# Substitutions in a minibinder against a Lewinellaceae sorting domain protein

The target was the secretion system C-terminal sorting domain-containing protein from Lewinellaceae.

Target sequence: MFTLLLSLILSTGAPAIELPNPDAEPLITRSVVYDDRIELTVANLEKERTLIRLLDYETEAVHFAQRIDDHNGYTIHLSLEKLPKGRYVISVQKGDTERQQIVKKTDVGIICSGWK

Starting binder sequence: SNYIEVRLIIKPLRPGEEVSDEKAEEVLRELKRRIRREIGPDAHMQAEFEDEGGYTALKVEVTSEEDARKAERIAREVERELGVRIEVRVQN

Modelled complex:
């Protein structure tokens, strides 16, 4: 009898533990293109260590990298002026969360994909 | 926001065809050239594409309905001259 009551308490004593939703605020990324430059804004960083990189699409070579610490939002300008025509990846990594955008440098300017 | 977004989506003339990267870039070049000339520096333009299976598009942000109509007229001229379809989508 006593064991059944303890078992029922444990079974019902897992009330929905309402943990904070860790996905309440997504990593926010936005690119605005001006000629051969990209104005990259990142937001909702929660002061987490964030790594911004510009990678070569084919080789994965790192053309640019910057670490952001202790910010909730940040704006950076990425210049592709001196880079050859081709495809690149902008990578924004906040902890275990990463967003990526493909960027193509062409004779007619920069063409951007959506963010994934 | 005080901007009108005009999205110019580059599509093939016939269903089932594709627009090559070279043709899409040619169309983008001509759209940008004419929009800069006729609407001027206040029109912000950004070329976009989906990574796979999507269309190349030019997003044009303007501050007036007159300029949005100019962008649409330019799109119709370019589609006739360069042999593509351009779907125009306007958002306020």
């Amino acid at each position: 009898m006593f064991t059944l009551l303890l078992s029922l308490i444990l079974s019902t004593g897992a009330p929905a533990i309402e943990l904070p939703n860790p996905d309440a605020e997504p990593l926010i990324t936005r690119s605005v293109v001006y000629d051969d430059r990209i104005e990259l804004t990142v937001a909702n960083l929660e002061k987490e260590r964030t790594l911004i990189r510009l990678l070569d699409y084919e080789t994965e070579a790192v053309h640019f990298a910057q670490r952001i610490d202790d910010h909730n939002g940040y704006t950076i300008h990425l210049s592709l002026e001196k880079l050859p025509k081709g495809r690149y990846v902008i990578s924004v990594q906040k902890g275990d969360t990463e967003r990526q955008q493909i960027v193509k440098k062409t004779d007619v300017g920069i063409i951007c994909s959506g963010w994934k | 926001s005080n901007y009108i977004e005009v999205r110019l989506i580059i599509k093939p003339l016939r269903p089932g065809e594709e627009v090559s990267d070279e043709k899409a870039e040619e169309v983008l070049r001509e759209l940008k050239r004419r929009i800069r000339r006729e609407i001027g520096p206040d029109a912000h333009m950004q070329a976009e594409f989906e990574d796979e299976g999507g269309y190349t598009a030019l997003k044009v942000e303007v501050t007036s309905e007159e300029d949005a109509r100019k962008a649409e007229r330019i799109a119709r001229e370019v589609e006739r001259e360069l042999g593509v379809r351009i779907e125009v989508r306007v958002q306020n």

Every structure and every effect on binding described here was predicted by computer, not measured.

## Trial 1: H44V

H44, on the binder's second strand, rested against target Y34. With valine in its place, the design was expected to be a much weaker binder than the start. The variant could not be placed reliably on the target. A short, branched side chain may have been a poor replacement for a ring beside the tyrosine.

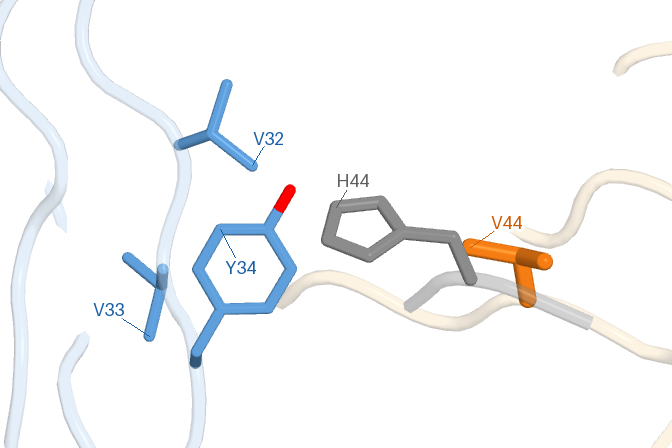
H44V near target V32, V33 and Y34, with the old side chain in gray, the new one in orange and target residues in blue. Here and below, any dashes link polar atoms that lie close in one sampled model; the text follows the consensus of the predictions, so the two can differ.

## Trial 2: Q46F

On the same strand, binder Q46 lay against target V33 and hydrogen-bonded to the backbone of S31 and V33. Phenylalanine was predicted to give a far weaker binder. No dependable model of the complex emerged, possibly because the ring could not supply the amide's hydrogen bonds.

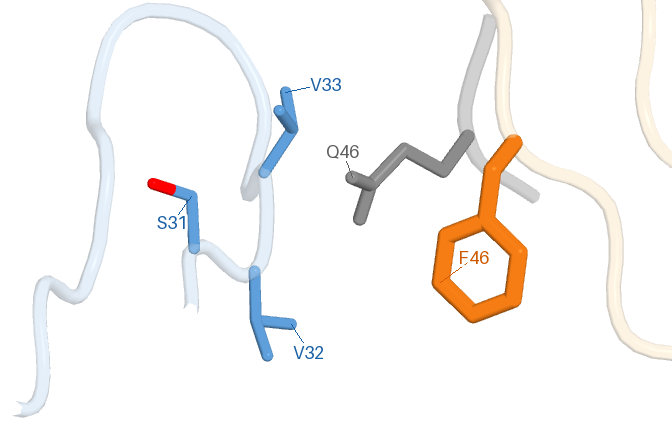
Q46F beside target S31, V32 and V33.

## Trial 3: R29E

This substitution reversed the charge of R29, which touched target V108 from the binder's first helix. A much weaker binder was expected. Its position on the target was uncertain, though repulsion from the nearby target D107 was one possible cause.

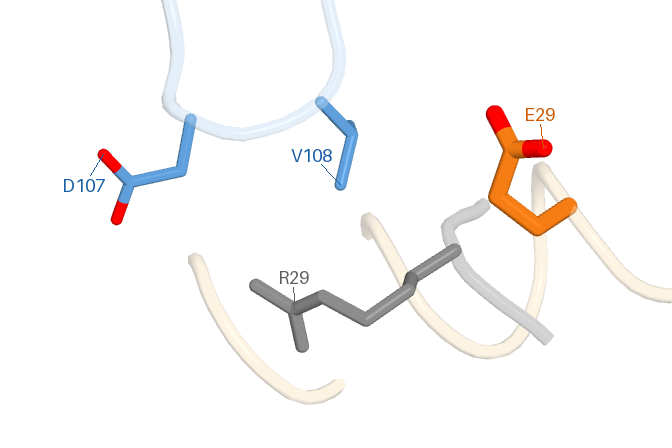
R29E with target D107 and V108.

## Trial 4: E25D

Binder E25, also in the first helix, formed a salt bridge with target K104 and leaned on T106 and V108. Shortening it to aspartate was expected to make a far weaker binder, so the start remained the running best. No clear binding arrangement was found. Because the charge was unchanged, the extra reach of glutamate probably mattered.

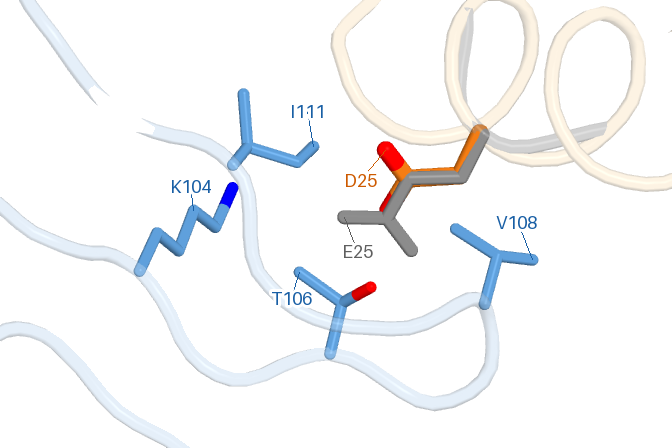
E25D, overlaid on the earlier design's pose, with target K104, T106, V108 and I111.

## Trial 5: D21E

One helical turn earlier, binder D21 also formed a salt bridge with target K104. The glutamate variant was expected to be a stronger binder and became the running best. E21 kept the same partner, and its additional methylene may have let the charges meet with less strain.

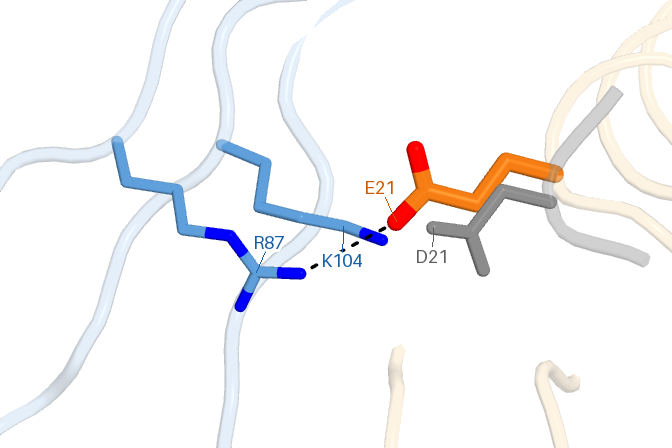
D21E near target R87 and K104.

## Trial 6: T56V

T56, on the binder's third strand, had no consistent contact with the target. Valine there was predicted to make a stronger binder, and the running best now carried both D21E and T56V.

V56 only grazed target I111. Elsewhere, binder E25 regained a salt bridge to target K104 that had lapsed in the D21E design. Binder F49 stopped packing against target I102 and C112, and binder D51 lost a salt bridge to target K116. Exchanging a hydroxyl for a methyl may have suited the nonpolar surroundings of I111 or steadied the strand, but these mixed changes did not settle the cause.

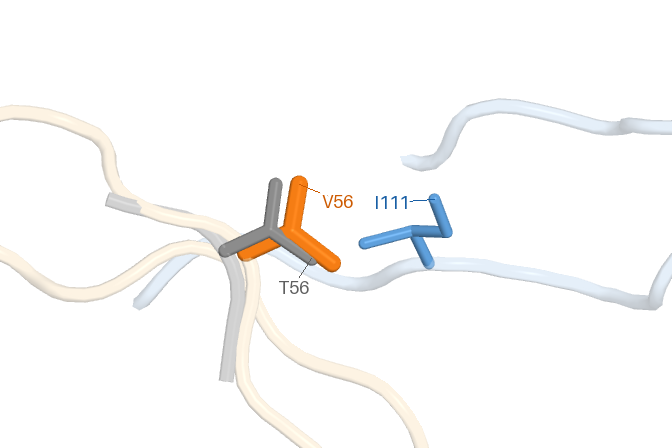
T56V beside target I111.

## Trial 7: D51Y

D51, in a binder loop, made only glancing contact with target G114. The tyrosine variant was expected to be a much weaker binder than the running best and was dropped. Y51 found no lasting partner on the target, and the contacts did not explain so large an effect.

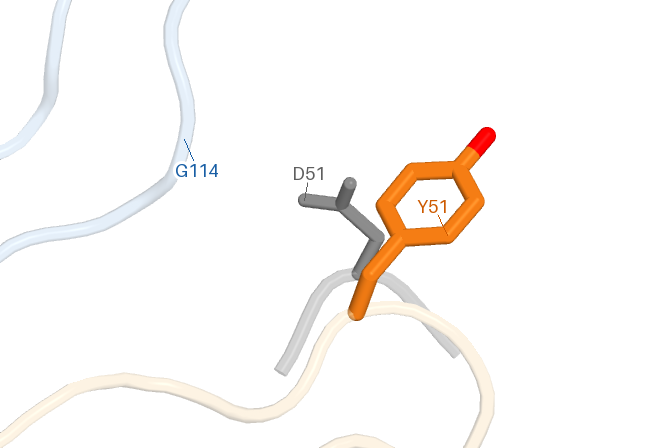
D51Y near target G114.

## Trial 8: E21W

In the running best, binder E21 formed salt bridges with both R87 and K104 of the target. With tryptophan there, the prediction was for a far weaker binder.

W21 lay against target T106 and I111 instead. Binder E25 also lost its bridge to K104 and its contact with T106, while binder L28 parted from I111. The new nonpolar contacts apparently could not make up for the lost charge pairing, and the bulky ring may have displaced its neighbours.

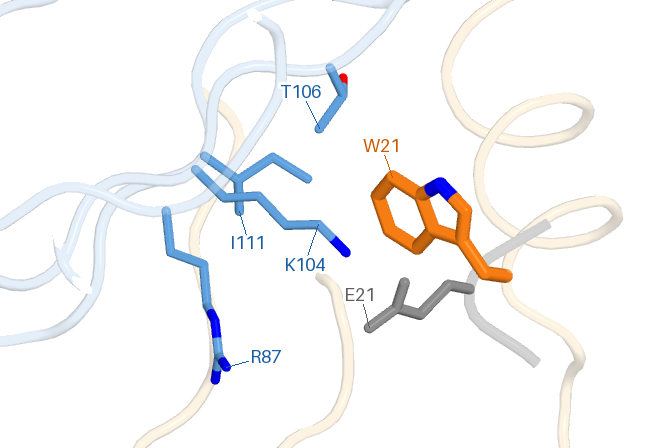
E21W with target R87, K104, T106 and I111.

## Trial 9: R29V

Binder R29, still resting on target V108, was changed to valine. The result was expected to be a weaker binder and was not kept.

V29 still touched V108, but binder L28 no longer did. The salt bridge from binder E25 to target K104 disappeared, as did a hydrogen bond from binder H44 to the backbone of target V33. Together with R29E, this suggested that arginine's length or positive charge helped seat the helix in a way that nonpolar contact alone could not.

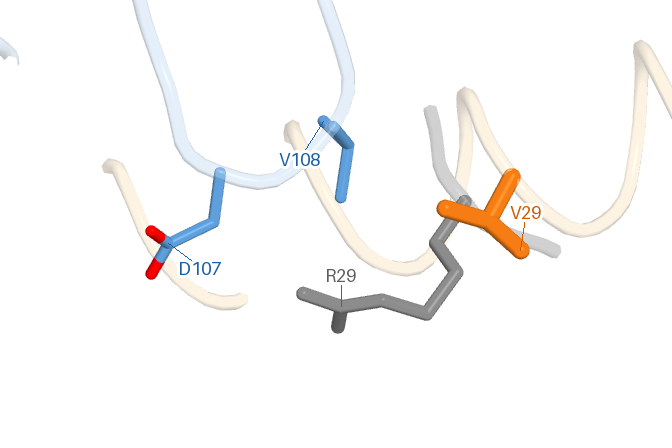
R29V beside target D107 and V108.

## Trial 10: A47F

A47, on the binder's second strand, sat against target I111 and shared a backbone hydrogen bond with target C112. Phenylalanine was expected to yield a weaker binder, so alanine stayed.

F47 kept both interactions and also reached target V108 and G109. However, binder L28 lost contact with V108 and I111, and binder E25 lost its bridge to target K104. The ring seemed to win its contacts by taking space that the helix needed.

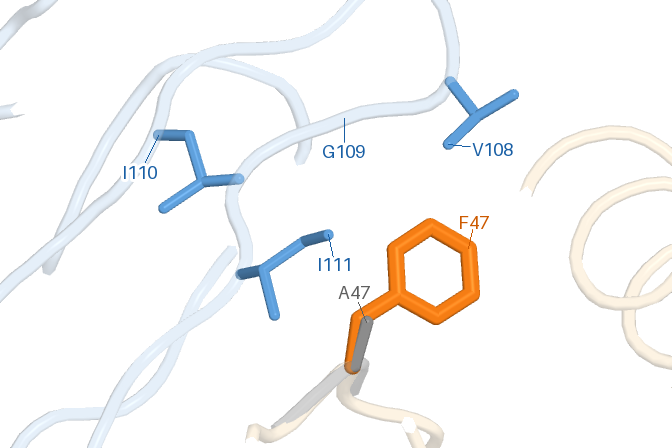
A47F with target V108, G109, I110 and I111.

## Trial 11: E25A

Binder E25, which paired with target K104 and touched T106 and V108, was trimmed to alanine. Compared with the running best, this was predicted to be a much weaker binder.

A25 retained only the V108 contact. Binder E21 lost its bridge to target R87, and binder L28 came away from target V108 and I111. Taken with E25D, this suggested that position 25 needed both charge and length to hold the helix against the target.

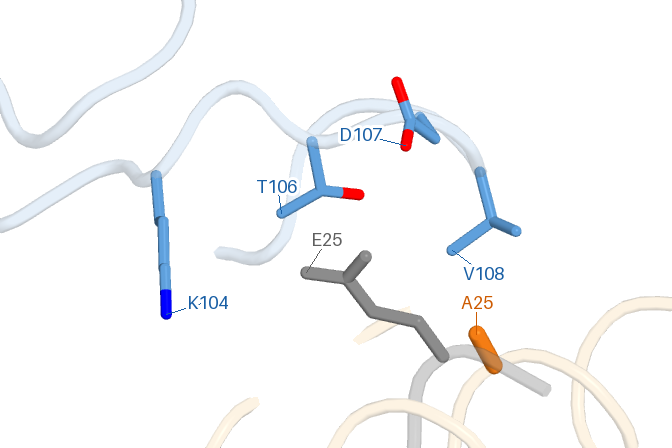
E25A near target K104, T106, D107 and V108.

## Trial 12: E48K

E48, on the binder's second strand, only brushed target I111 and C112. Reversing its charge was expected to produce a weaker binder, and the running best stood.

K48 brushed the same residues, but binder H44 and Q46 both lost their hydrogen bonds to the backbone of target V33. The effect may have been indirect, through a shift of the strand, since the local contacts offered no explanation.

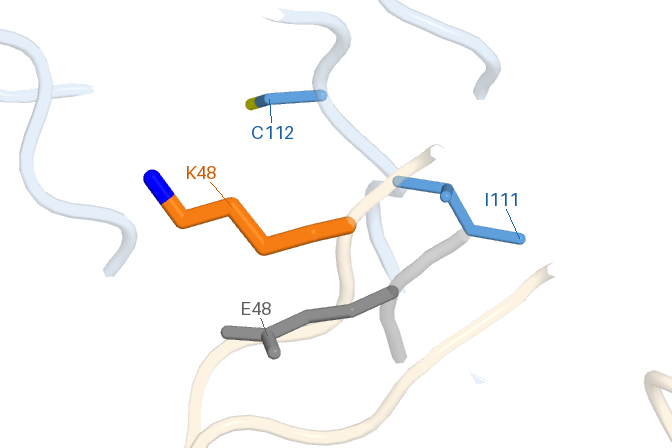
E48K beside target I111 and C112.

## Trial 13: L28E

From the first helix, binder L28 nestled against target V108 and I111. A far weaker binder was predicted with glutamate there. The complex could not be modelled with confidence, plausibly because burying a charge against these nonpolar side chains was too costly.

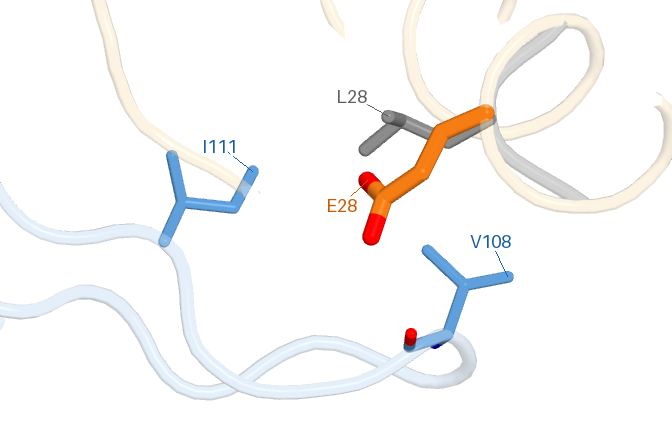
L28E, overlaid on the earlier design's pose, with target V108 and I111.

## Trial 14: Q46F

Q46F was tried again, now alongside D21E and T56V. Binder Q46 still touched target V33 and hydrogen-bonded to the backbone of S31 and V33. Once more, the variant was expected to be a much weaker binder.

This time the ring could be placed, against target V33 and C112. The glutamine's hydrogen bonds were gone, along with the one from binder H44 to V33. Both trials suggested that this stretch of target backbone needed a polar partner more than added packing.

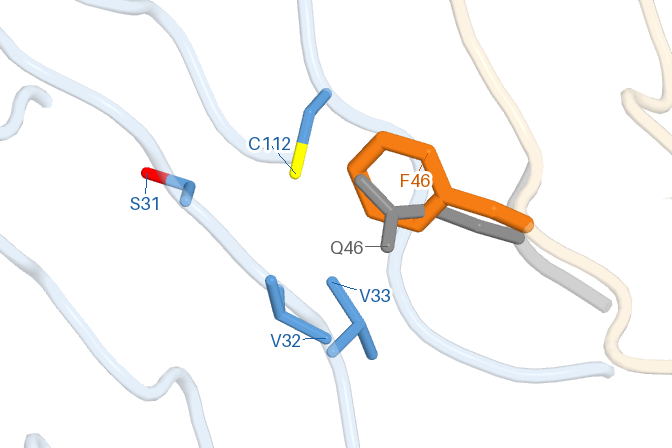
Q46F with target S31, V32, V33 and C112.

## Trial 15: E21Y

Tyrosine replaced binder E21, the salt-bridge partner of target R87 and K104. This design was expected to be a far weaker binder and was set aside.

Y21 rested on target K104 and T106, while binder E25 lost its interactions with both. Like tryptophan, tyrosine offered surface without charge, which probably suited this basic patch poorly.

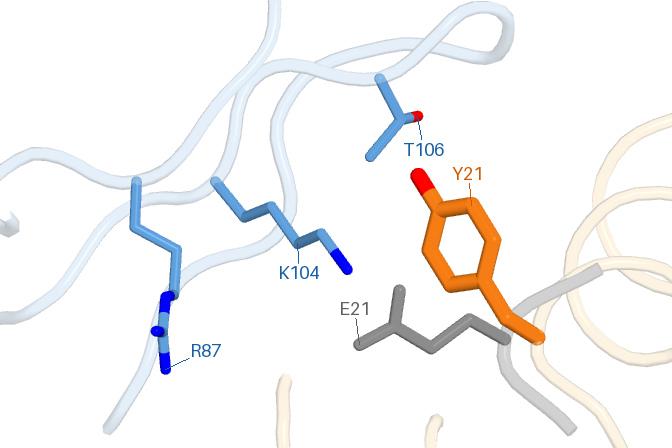
E21Y near target R87, K104 and T106.

## Trial 16: A47I

Binder A47, which touched target I111 and paired with the backbone of C112, was changed to isoleucine. The expectation was a much weaker binder, leaving the running best unchanged. No trustworthy placement was obtained. Isoleucine branches close to the backbone and may have crowded the strand pairing, whereas phenylalanine had been able to direct its bulk farther out.

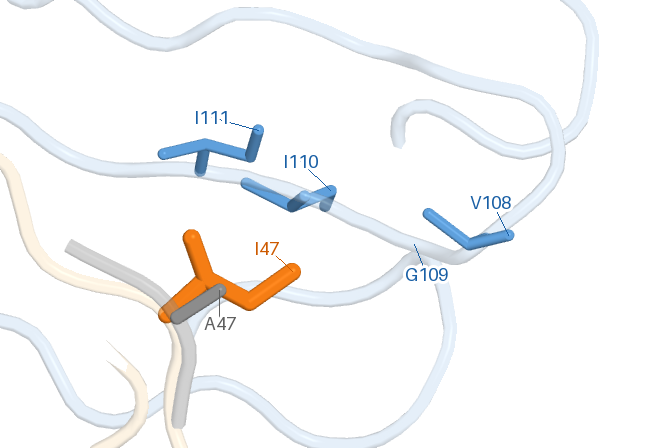
A47I, overlaid on the earlier design's pose, with target V108, G109, I110 and I111.

## The design with D21E and T56V

The best design overall carried D21E and T56V. It was expected to be a much stronger binder than the start, and its interface was modelled with confidence.

Final binder sequence: SNYIEVRLIIKPLRPGEEVSEEKAEEVLRELKRRIRREIGPDAHMQAEFEDEGGYVALKVEVTSEEDARKAERIAREVERELGVRIEVRVQN

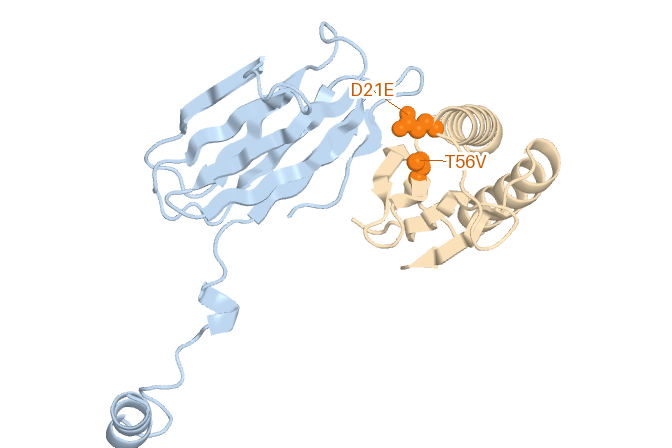
The whole final complex, with the target in pale blue, the binder in pale orange and the side chains changed by D21E and T56V as orange spheres.

## What this target wanted from a binder

On the binder's first helix, the predictions favored glutamate at positions 21 and 25, with both pairing with target K104 and E21 also reaching R87. Even aspartate fared less well at either site. They also favored nonpolar L28 against target V108 and I111, and long, basic R29 beside V108. Binder K32 hydrogen-bonded to the backbone of V108 but was never varied.

On the second strand, they favored H44 and Q46 as hydrogen-bond partners for the target backbone around S31 and V33, and a small alanine at 47. Binder A47 and the untested F49 both paired with the backbone of target C112, and F49 also lay against target K104, I111 and S113. At the fringe of the interface, valine was preferred to threonine at binder position 56, and acidic E48 and D51 were preferred to the single replacement tried for each.

The predictions argued against aromatic rings at binder positions 21 and 46, shorter side chains at 25, acids at 28 and 29, valine at 29 and 44, and added bulk at 47. Larger side chains often gained contacts of their own while their neighbours lost salt bridges, hydrogen bonds or packing, so a new contact was best judged by its effect on the whole interface.